# Side-chain recognition between a minibinder and a GRAM domain-containing protein

The target was a GRAM domain-containing protein from an unclassified Synechococcus.

Target sequence, possibly one domain of the protein: MQTKLEAGEAILRKSPANHQRGIEAVGGRLYLTQQRLIFEAHAFNVQTGATVVPLPSITALRKDWTLLFGAIPVFPNCLVVSSQAGEDNRFTLFRRTPWIEEIQKLKGMT

Starting minibinder sequence: SKNDELAELFRELQRAVDEAGPEQAVLVKAARILFRIYEELKAAAPGGRLTATQTNDLRMFVETALELFALVDAGEIVVSEDGIEPSPLSAQ

Structure prediction before any mutation:
């Protein structure tokens, strides 16, 4: 993991994932901490910066199909994370339910 | 080339479809979608050559399909229209 965690911040979950935002899709790893979702592309140094979604900013979590070219449903393995900024972040995960439950638990504690 | 690498991945996908059992029906449907799109894009492309973006996006989906076929074959996961879950036998 390349992203610097804050004091007291720990990785609670991690998984290989693909991240889709708009029509772009990239492989990498998704991390959950007490504070945020962090996505790091496999070629992190080629694409500078991580994608960070603060947990308080999340407005909805839902299961969906992963879309080819942003439109064509192919696999039933997408977690959709909606945030206050209005953009959805789509992540492919094998086990979406544990991620949803842990995120909801963490948000309920704050 | 990226087009040649993608063609090889689709040949691998065809082999997985040919060998698929009933437990992989959702994956077979996904593979057929990918084949259809691949053929349509090639038919529309000059010289049958897809762009770098098209090849990258299709590669990611084909590689995912192949991994899922293998995990179902290994008894690690179950794939349904409702999602992907650990197999009850391997979820210990």
């Amino acid at each position: 993991m390349q992203t610097k965690l804050e004091a007291g911040e720990a990785i609670l979950r991690k998984s290989p994932a693909n991240h889709q935002r708009g029509i772009e899709a990239v492989g990498g790893r998704l991390y959950l901490t007490q504070q945020r979702l962090i996505f790091e592309a496999h070629a992190f140094n080629v694409q500078t910066g991580a994608t960070v979604v603060p947990l308080p900013s999340i407005t909805a979590l839902r299961k969906d199909w992963t879309l080819l070219f942003g439109a064509i449903p192919v696999f039933p393995n997408c977690l959709v994370v909606s945030s206050q900024a209005g953009e959805d972040n789509r992540f492919t995960l094998f086990r979406r339910t544990p991620w949803i439950e842990e995120i909801q638990k963490l948000k309920g504690m704050t | 080339s990226k087009n040649d690498e993608l063609a090889e991945l689709f040949r691998e996908l065809q082999r997985a479809v040919d060998e698929a059992g009933p437990e992989q029906a959702v994956l077979v449907k996904a593979a057929r979608i990918l084949f259809r799109i691949y053929e349509e894009l090639k038919a529309a492309a000059p010289g049958g050559r897809l762009t770098a973006t098209q090849t990258n996006d299709l590669r990611m989906f084909v590689e995912t399909a192949l991994e899922l076929f293998a995990l179902v074959d290994a008894g690690e996961i179950v794939v349904s229209e409702d999602g992907i879950e650990p197999s009850p036998l391997s979820a210990q």

All structures and effects on binding described here were predicted by computation, and none was measured in a laboratory.

## The helical face and adjoining strands

The first candidate changed binder Leu34 to Asn in helix 2 and Pro86 to Asp in strand 2. It was predicted to bind far worse than the starting design, which remained the reference, the best design so far. Leu34 had rested against target Val74, and Pro86 against target Arg95, but the variant could not be placed with confidence. Making these nonpolar contacts polar was a plausible cause, with either substitution possibly responsible.

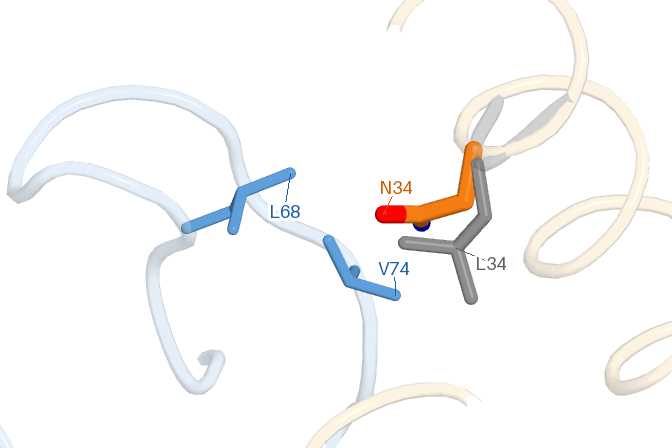
Binder Leu34 to Asn, overlaid on the earlier pose near target Leu68 and Val74, with the old side chain gray, the new one orange and target residues blue. In every panel, a dashed line is a polar contact in that particular model; some don't hold up in repeat predictions, and the text doesn't count them.

Changing binder Ser80 to Ala, in strand 1, made predicted binding weaker. The serine had only grazed target Pro76, yet the variant had no reliable pose. So marginal a contact did not explain the loss.

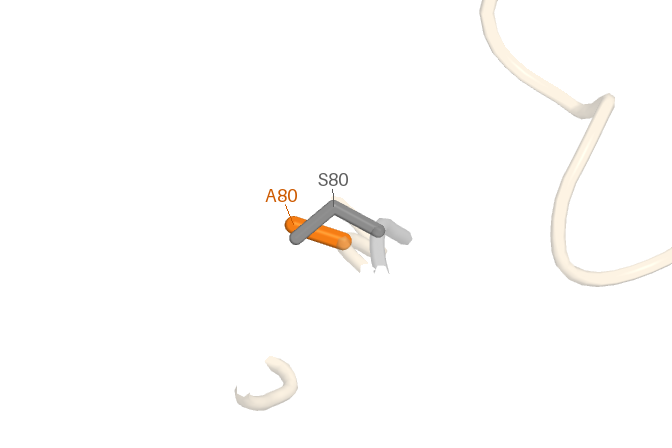
Binder Ser80 to Ala, with no target residue near enough to be drawn.

For binder Leu58 to Tyr, in helix 3, the computed result was a loss. The leucine had lain against target Leu68, and with tyrosine the binding arrangement became uncertain. A larger ring tipped with a hydroxyl may have fitted poorly where two aliphatic side chains had met.

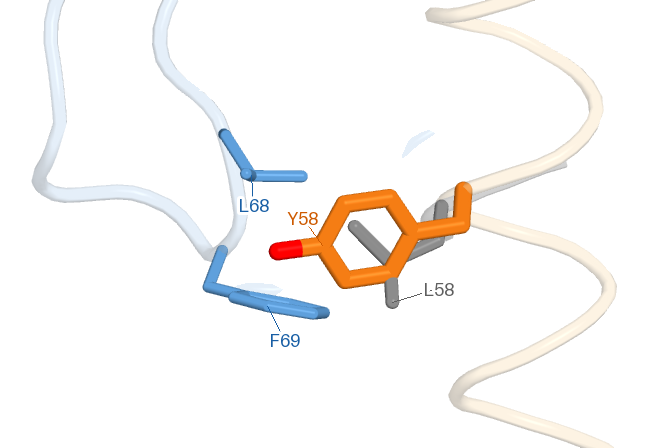
Binder Leu58 to Tyr, beside target Leu68 and Phe69.

The candidate combining binder Leu58 to Ser with Pro86 to Tyr was predicted to bind worse. The original residues had met target Leu68 and Arg95, respectively, and no dependable complex emerged for their replacements. Serine may have offered too little nonpolar surface, although its effect could not be separated from that of the tyrosine.

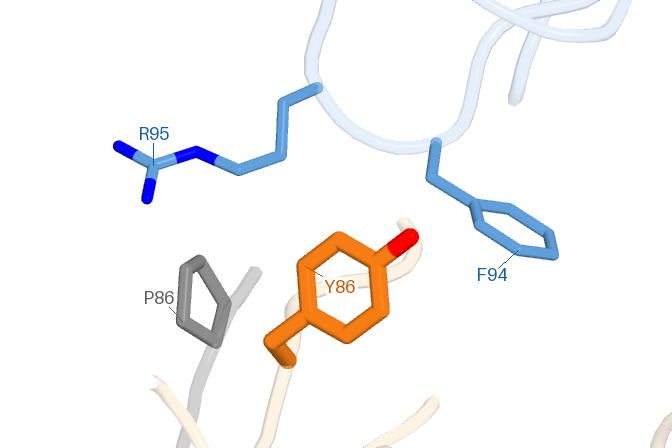
Binder Pro86 to Tyr, beside target Phe94 and Arg95.

In the prediction, binder Thr64 to Met in helix 3 made binding stronger. Threonine had touched target Phe75, whereas methionine kept that contact and also reached target Thr92. Elsewhere, binder Glu85 gained a salt bridge to target Arg95. The longer, flexible, nonpolar side chain probably covered surface that the short, branched threonine could not. This candidate became the reference.

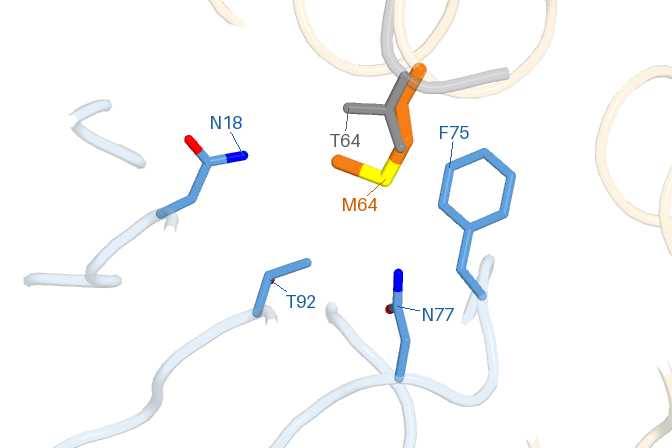
Binder Thr64 to Met, among target Asn18, Phe75, Asn77 and Thr92.

## Around target Trp65, Phe75 and Phe94

The predicted effect of Glu81 to Asp, in the loop between the binder's strands, was a loss of binding. Glutamate had lain against target Trp65, while aspartate only brushed that residue and target Pro76. Binder Met64 also lost touch with target Thr92. Since the charge was unchanged, shorter reach was a possible cause.

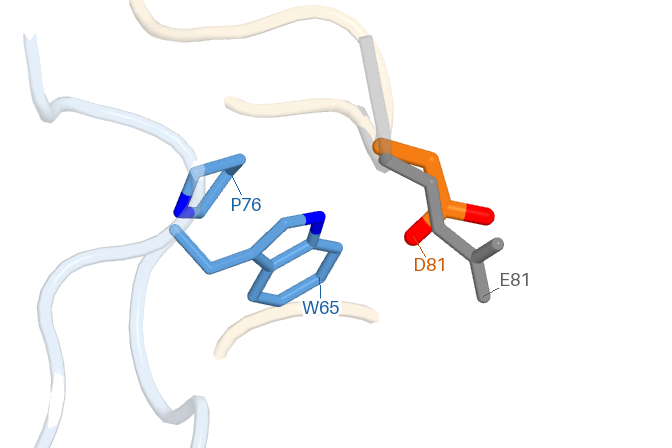
Binder Glu81 to Asp, near target Trp65 and Pro76.

A candidate with binder Phe61 to Leu in helix 3 and Asp82 to Glu in the loop was computed to bind far worse. Phe61 had nestled among target Thr66, Leu67, Leu68, Val74 and Phe75, of which leucine retained only Leu68 and Phe75. Binder residue 82 kept its backbone hydrogen bond to target Arg96, so the missing ring was the likelier cause, though it was not tested alone. New contacts from binder Leu27 to target Phe75 and binder Leu71 to target Phe94 did not compensate.

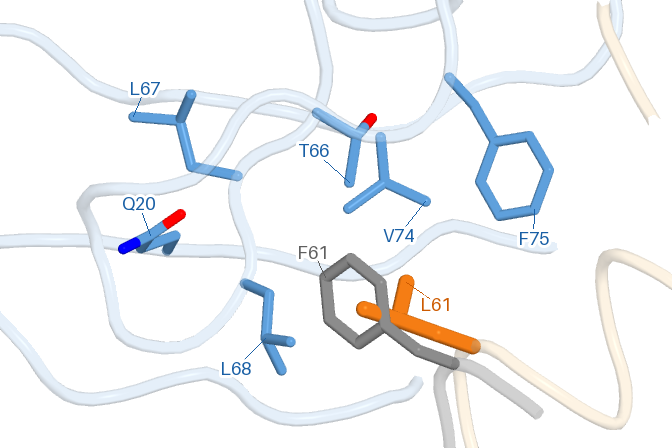
Binder Phe61 to Leu, among target Gln20, Thr66, Leu67, Leu68, Val74 and Phe75.

Together, binder Ala65 to Met in helix 3 and Ser80 to Gly made modelled binding much weaker. Ala65 had sat against target Phe75, with Ser80 at the edge of target Pro76, and the variant found no convincing placement. Methionine may have crowded a close contact, or glycine may have loosened the strand.

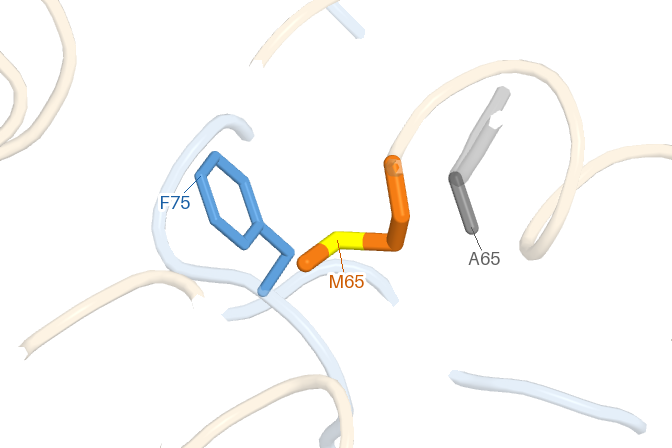
Binder Ala65 to Met, beside target Phe75.

For binder Ile77 to Phe in strand 1 with Glu85 to Lys in strand 2, the prediction was a loss. The new ring kept isoleucine's contact with target Phe94 and reached target Arg95, while binder Leu71 gained contact with that Phe94 and binder Ile84 lost it. Lysine gave up the salt bridge to target Arg95 and found no steady partner. The charge reversal may have outweighed any added packing.

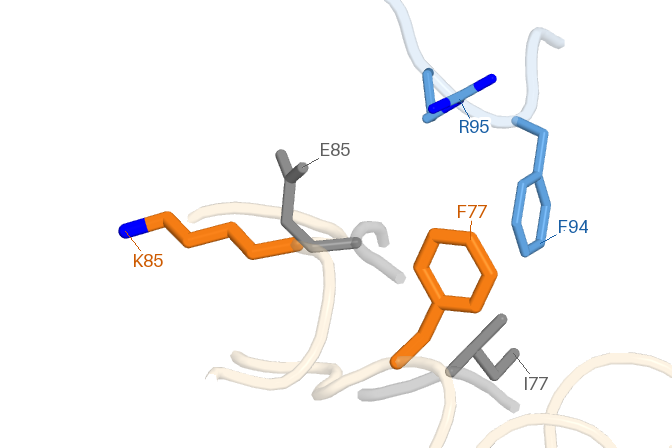
Binder Ile77 to Phe and Glu85 to Lys, near target Phe94 and Arg95.

The binder Phe61 to Tyr variant was predicted to bind far worse. Phenylalanine's broad contact with target Thr66 through Leu68, Val74 and Phe75 gave way to an uncertain pose. The only addition was a hydroxyl, which suggested that this largely nonpolar site lacked either room or a hydrogen-bond partner for it.

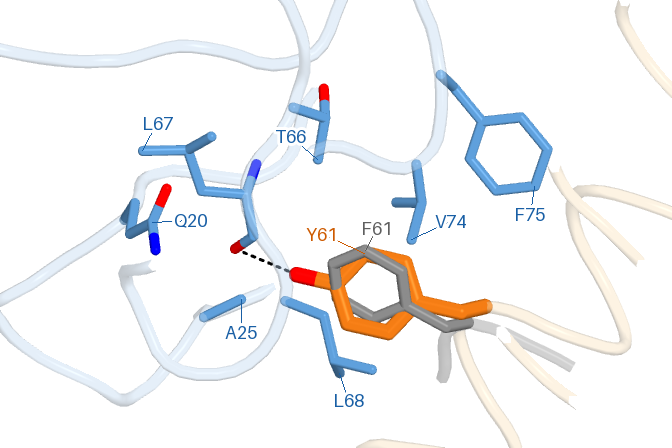
Binder Phe61 to Tyr, among target Gln20, Ala25, Thr66, Leu67, Leu68, Val74 and Phe75.

## The helices facing target Ala25 and Val74

Changing binder Asp57 to Gln in helix 3, along with Glu81 to Asp, made predicted binding much stronger. Aspartate at 57 had touched only target Phe69. Glutamine also met target Glu24 and Ala25 and formed a hydrogen bond to the Ala25 backbone. Binder Thr53 gained a hydrogen bond to target Glu24, binder Ile37 reached target Phe69, and binder residue 81 stayed against target Trp65.

Because Glu81 to Asp alone had been unfavorable, the gain most likely came from Gln57. Its longer, neutral amide could donate a hydrogen bond, and it may have relieved repulsion near target Glu24. Both substitutions joined Met64 in the new reference.

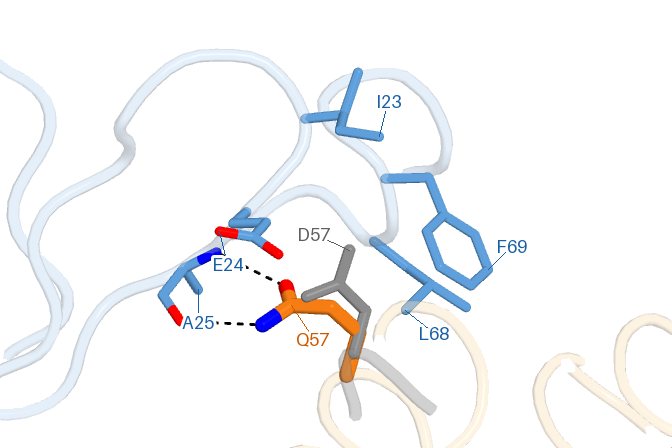
Binder Asp57 to Gln, among target Ile23, Glu24, Ala25, Leu68 and Phe69.

The computed outcome of binder Ala30 to Leu, in helix 2, was a large loss. Alanine had fitted against target Val74 and Phe75, and the leucine variant could not be positioned reliably. The helix probably approached the target too closely here to admit a bulky side chain.

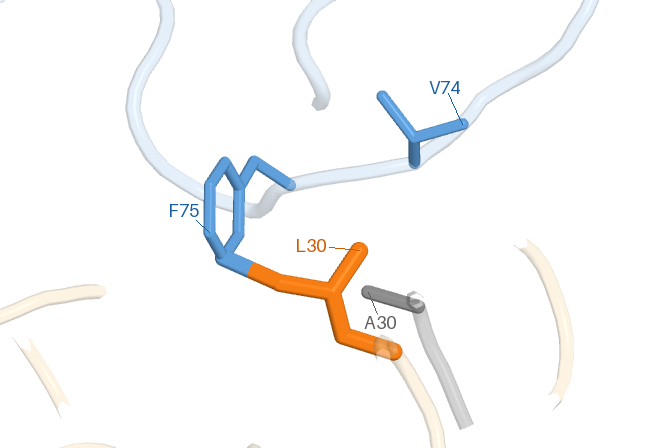
Binder Ala30 to Leu, beside target Val74 and Phe75.

The candidate carrying binder Met60 to Arg and Met64 to Lys, both in helix 3, was expected to bind far worse. Met60 had rested on target Ala25, whereas arginine merely skimmed target Asn18, Ala25 and Gly27. Lysine kept target Phe75 but lost Thr92. Packing also lapsed between binder Val26 and target Pro76, and between binder Gln57 and target Ala25. Partly burying either new charge may have been costly.

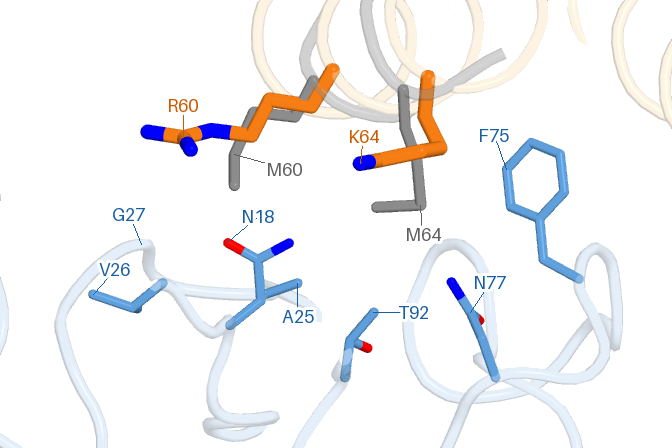
Binder Met60 to Arg and Met64 to Lys, near target Asn18, Ala25, Gly27, Phe75 and Thr92.

## The binder's strands and loop, and helix 3

Binder Ile77 to Val left predicted binding about the same, and the reference kept isoleucine. The shorter valine no longer held steady contact with target Phe94, which suggested that this particular contact contributed little.

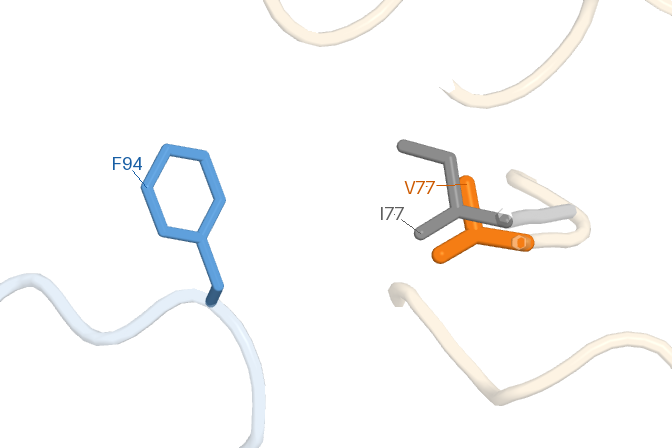
Binder Ile77 to Val, near target Phe94.

For binder Leu58 to Trp with Asp81 to Trp, the modelled result was a large loss. The former residues had met target Leu68 and Trp65, respectively, and no trustworthy pose remained. Crowding at 58 would agree with the earlier tyrosine result, but either bulky indole could have been responsible.

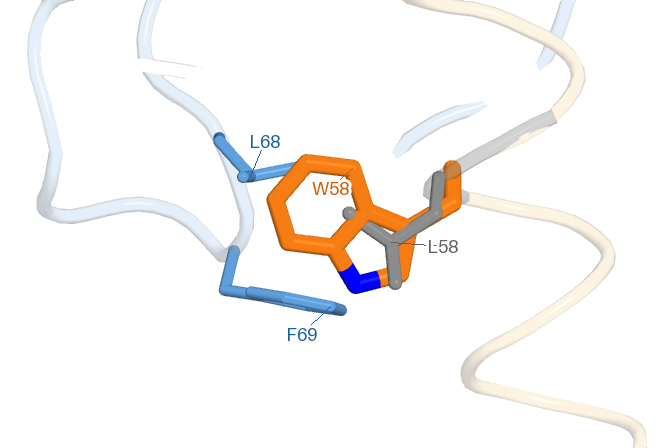
Binder Leu58 to Trp, beside target Leu68 and Phe69.

The variant with binder Val79 to Leu, in strand 1, was predicted to bind worse. Valine had scarcely reached target Pro76, and leucine made no lasting contact. Binder Leu27 gained target Phe75, and binder Glu67 and Leu68 gained target Phe94. However, binder Ile37, Gln57 and Ile77 lost their packing with target Phe69, Ala25 and Phe94, respectively. Such scattered changes suggested that the binder had settled differently on the target.

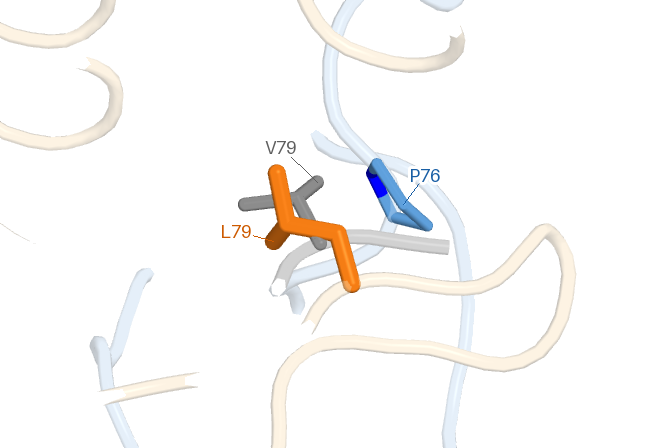
Binder Val79 to Leu, near target Pro76.

In the prediction, binder Glu85 to Leu made binding weaker. The salt bridge to target Arg95 disappeared, and leucine formed no stable contact in its place. Consistent with the earlier candidate containing Lys85, this single substitution pointed to a useful charge pair.

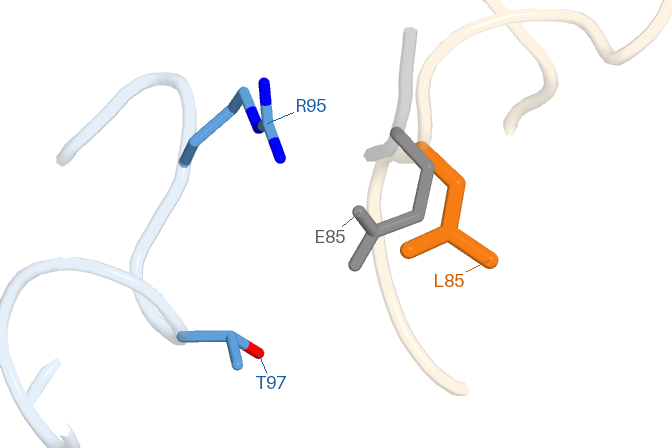
Binder Glu85 to Leu, near target Arg95 and Thr97.

## Around target Ala25 and Pro73

The computed effect of binder Ile33 to Arg in helix 2 with Met60 to Gln was a large loss. Ile33 had lightly touched target Ile72, Pro73 and Val74, and arginine formed a hydrogen bond to the Pro73 backbone. Glutamine exchanged methionine's packing on target Ala25 for a hydrogen bond to its backbone.

Binder Leu71 gained target Phe94, but binder Val26, Ile37 and Asp81 parted from target Pro76, Phe69 and Trp65, respectively. Polar groups must shed water to pair at an interface, and the new bonds may not have repaid that cost and the lost packing.

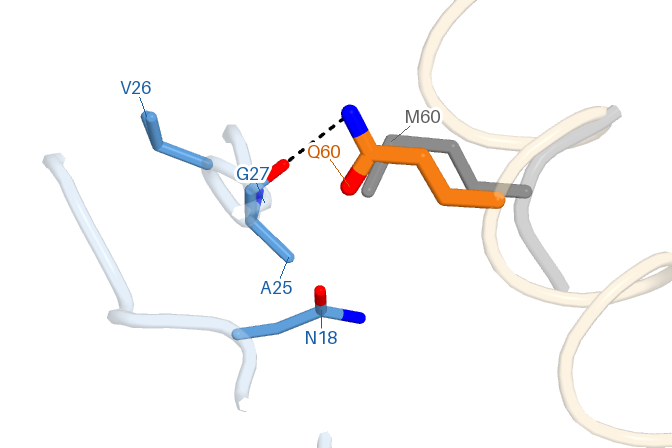
Binder Met60 to Gln, near target Asn18, Ala25, Val26 and Gly27.

The binder Gln57 to Phe variant was predicted to bind far worse. The ring touched target Ile23, Ala25, Leu68 and Phe69, but gave up glutamine's contact with Glu24 and its hydrogen bond to the Ala25 backbone. Binder Thr53 lost both its hydrogen bond and its packing with target Glu24, and binder Ile37 left target Phe69. Nonpolar bulk apparently could not replace this polar arrangement.

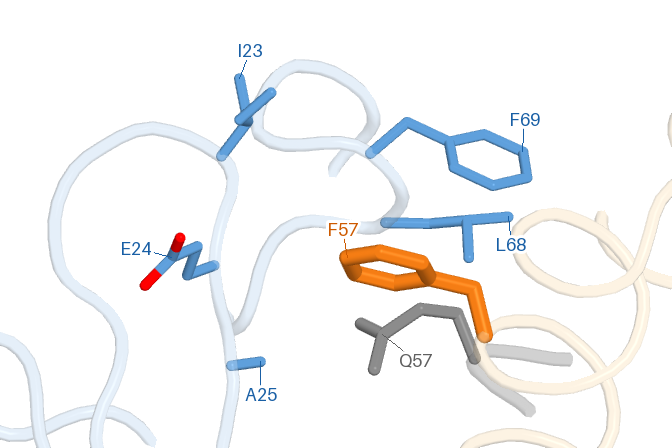
Binder Gln57 to Phe, among target Ile23, Glu24, Ala25, Leu68 and Phe69.

## The whole interface

The best design overall carried Asp57 to Gln, Thr64 to Met and Glu81 to Asp. It had a confidently modelled interface and was predicted to bind far better than the starting design.

Final minibinder sequence: SKNDELAELFRELQRAVDEAGPEQAVLVKAARILFRIYEELKAAAPGGRLTATQTNQLRMFVEMALELFALVDAGEIVVSDDGIEPSPLSAQ

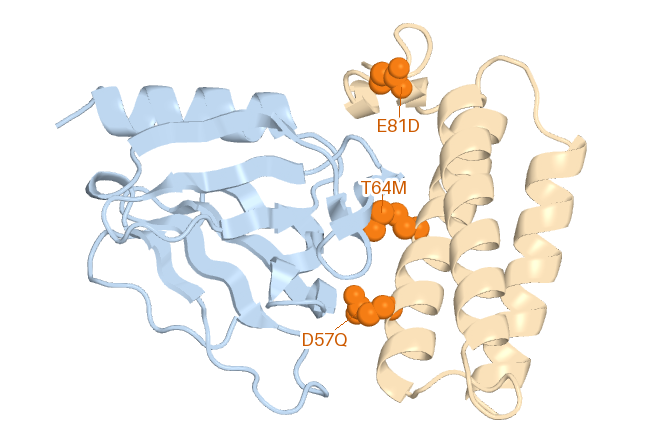
The final complex, with the target pale blue, the binder pale orange and the side chains that differ from the start as orange spheres.

The predictions favored a closely fitted nonpolar face against target Leu68, Phe69, Val74 and Phe75. On the binder, this meant phenylalanine at 61, a small alanine at 30, leucine at 58 and a long, uncharged methionine at 64. Support for keeping binder Leu34, Met60, Ala65 and Pro86 was less direct, since each was changed only alongside another residue.

Around that face, they favored specific polar partners: binder Gln57 for the target Ala25 backbone, accompanied by binder Thr53 at target Glu24, and binder Glu85 for target Arg95. Binder Ser80 and Val79 were worth retaining despite their faint contacts, whereas position 77 tolerated valine and Asp81 showed no benefit of its own.

The predictions argued against added bulk at binder positions 30 and 58, against removing the ring at 61 or giving it a hydroxyl, and against placing positive charges at 60 and 64 together. New contacts generally did not improve predicted binding when established ones were lost along the way.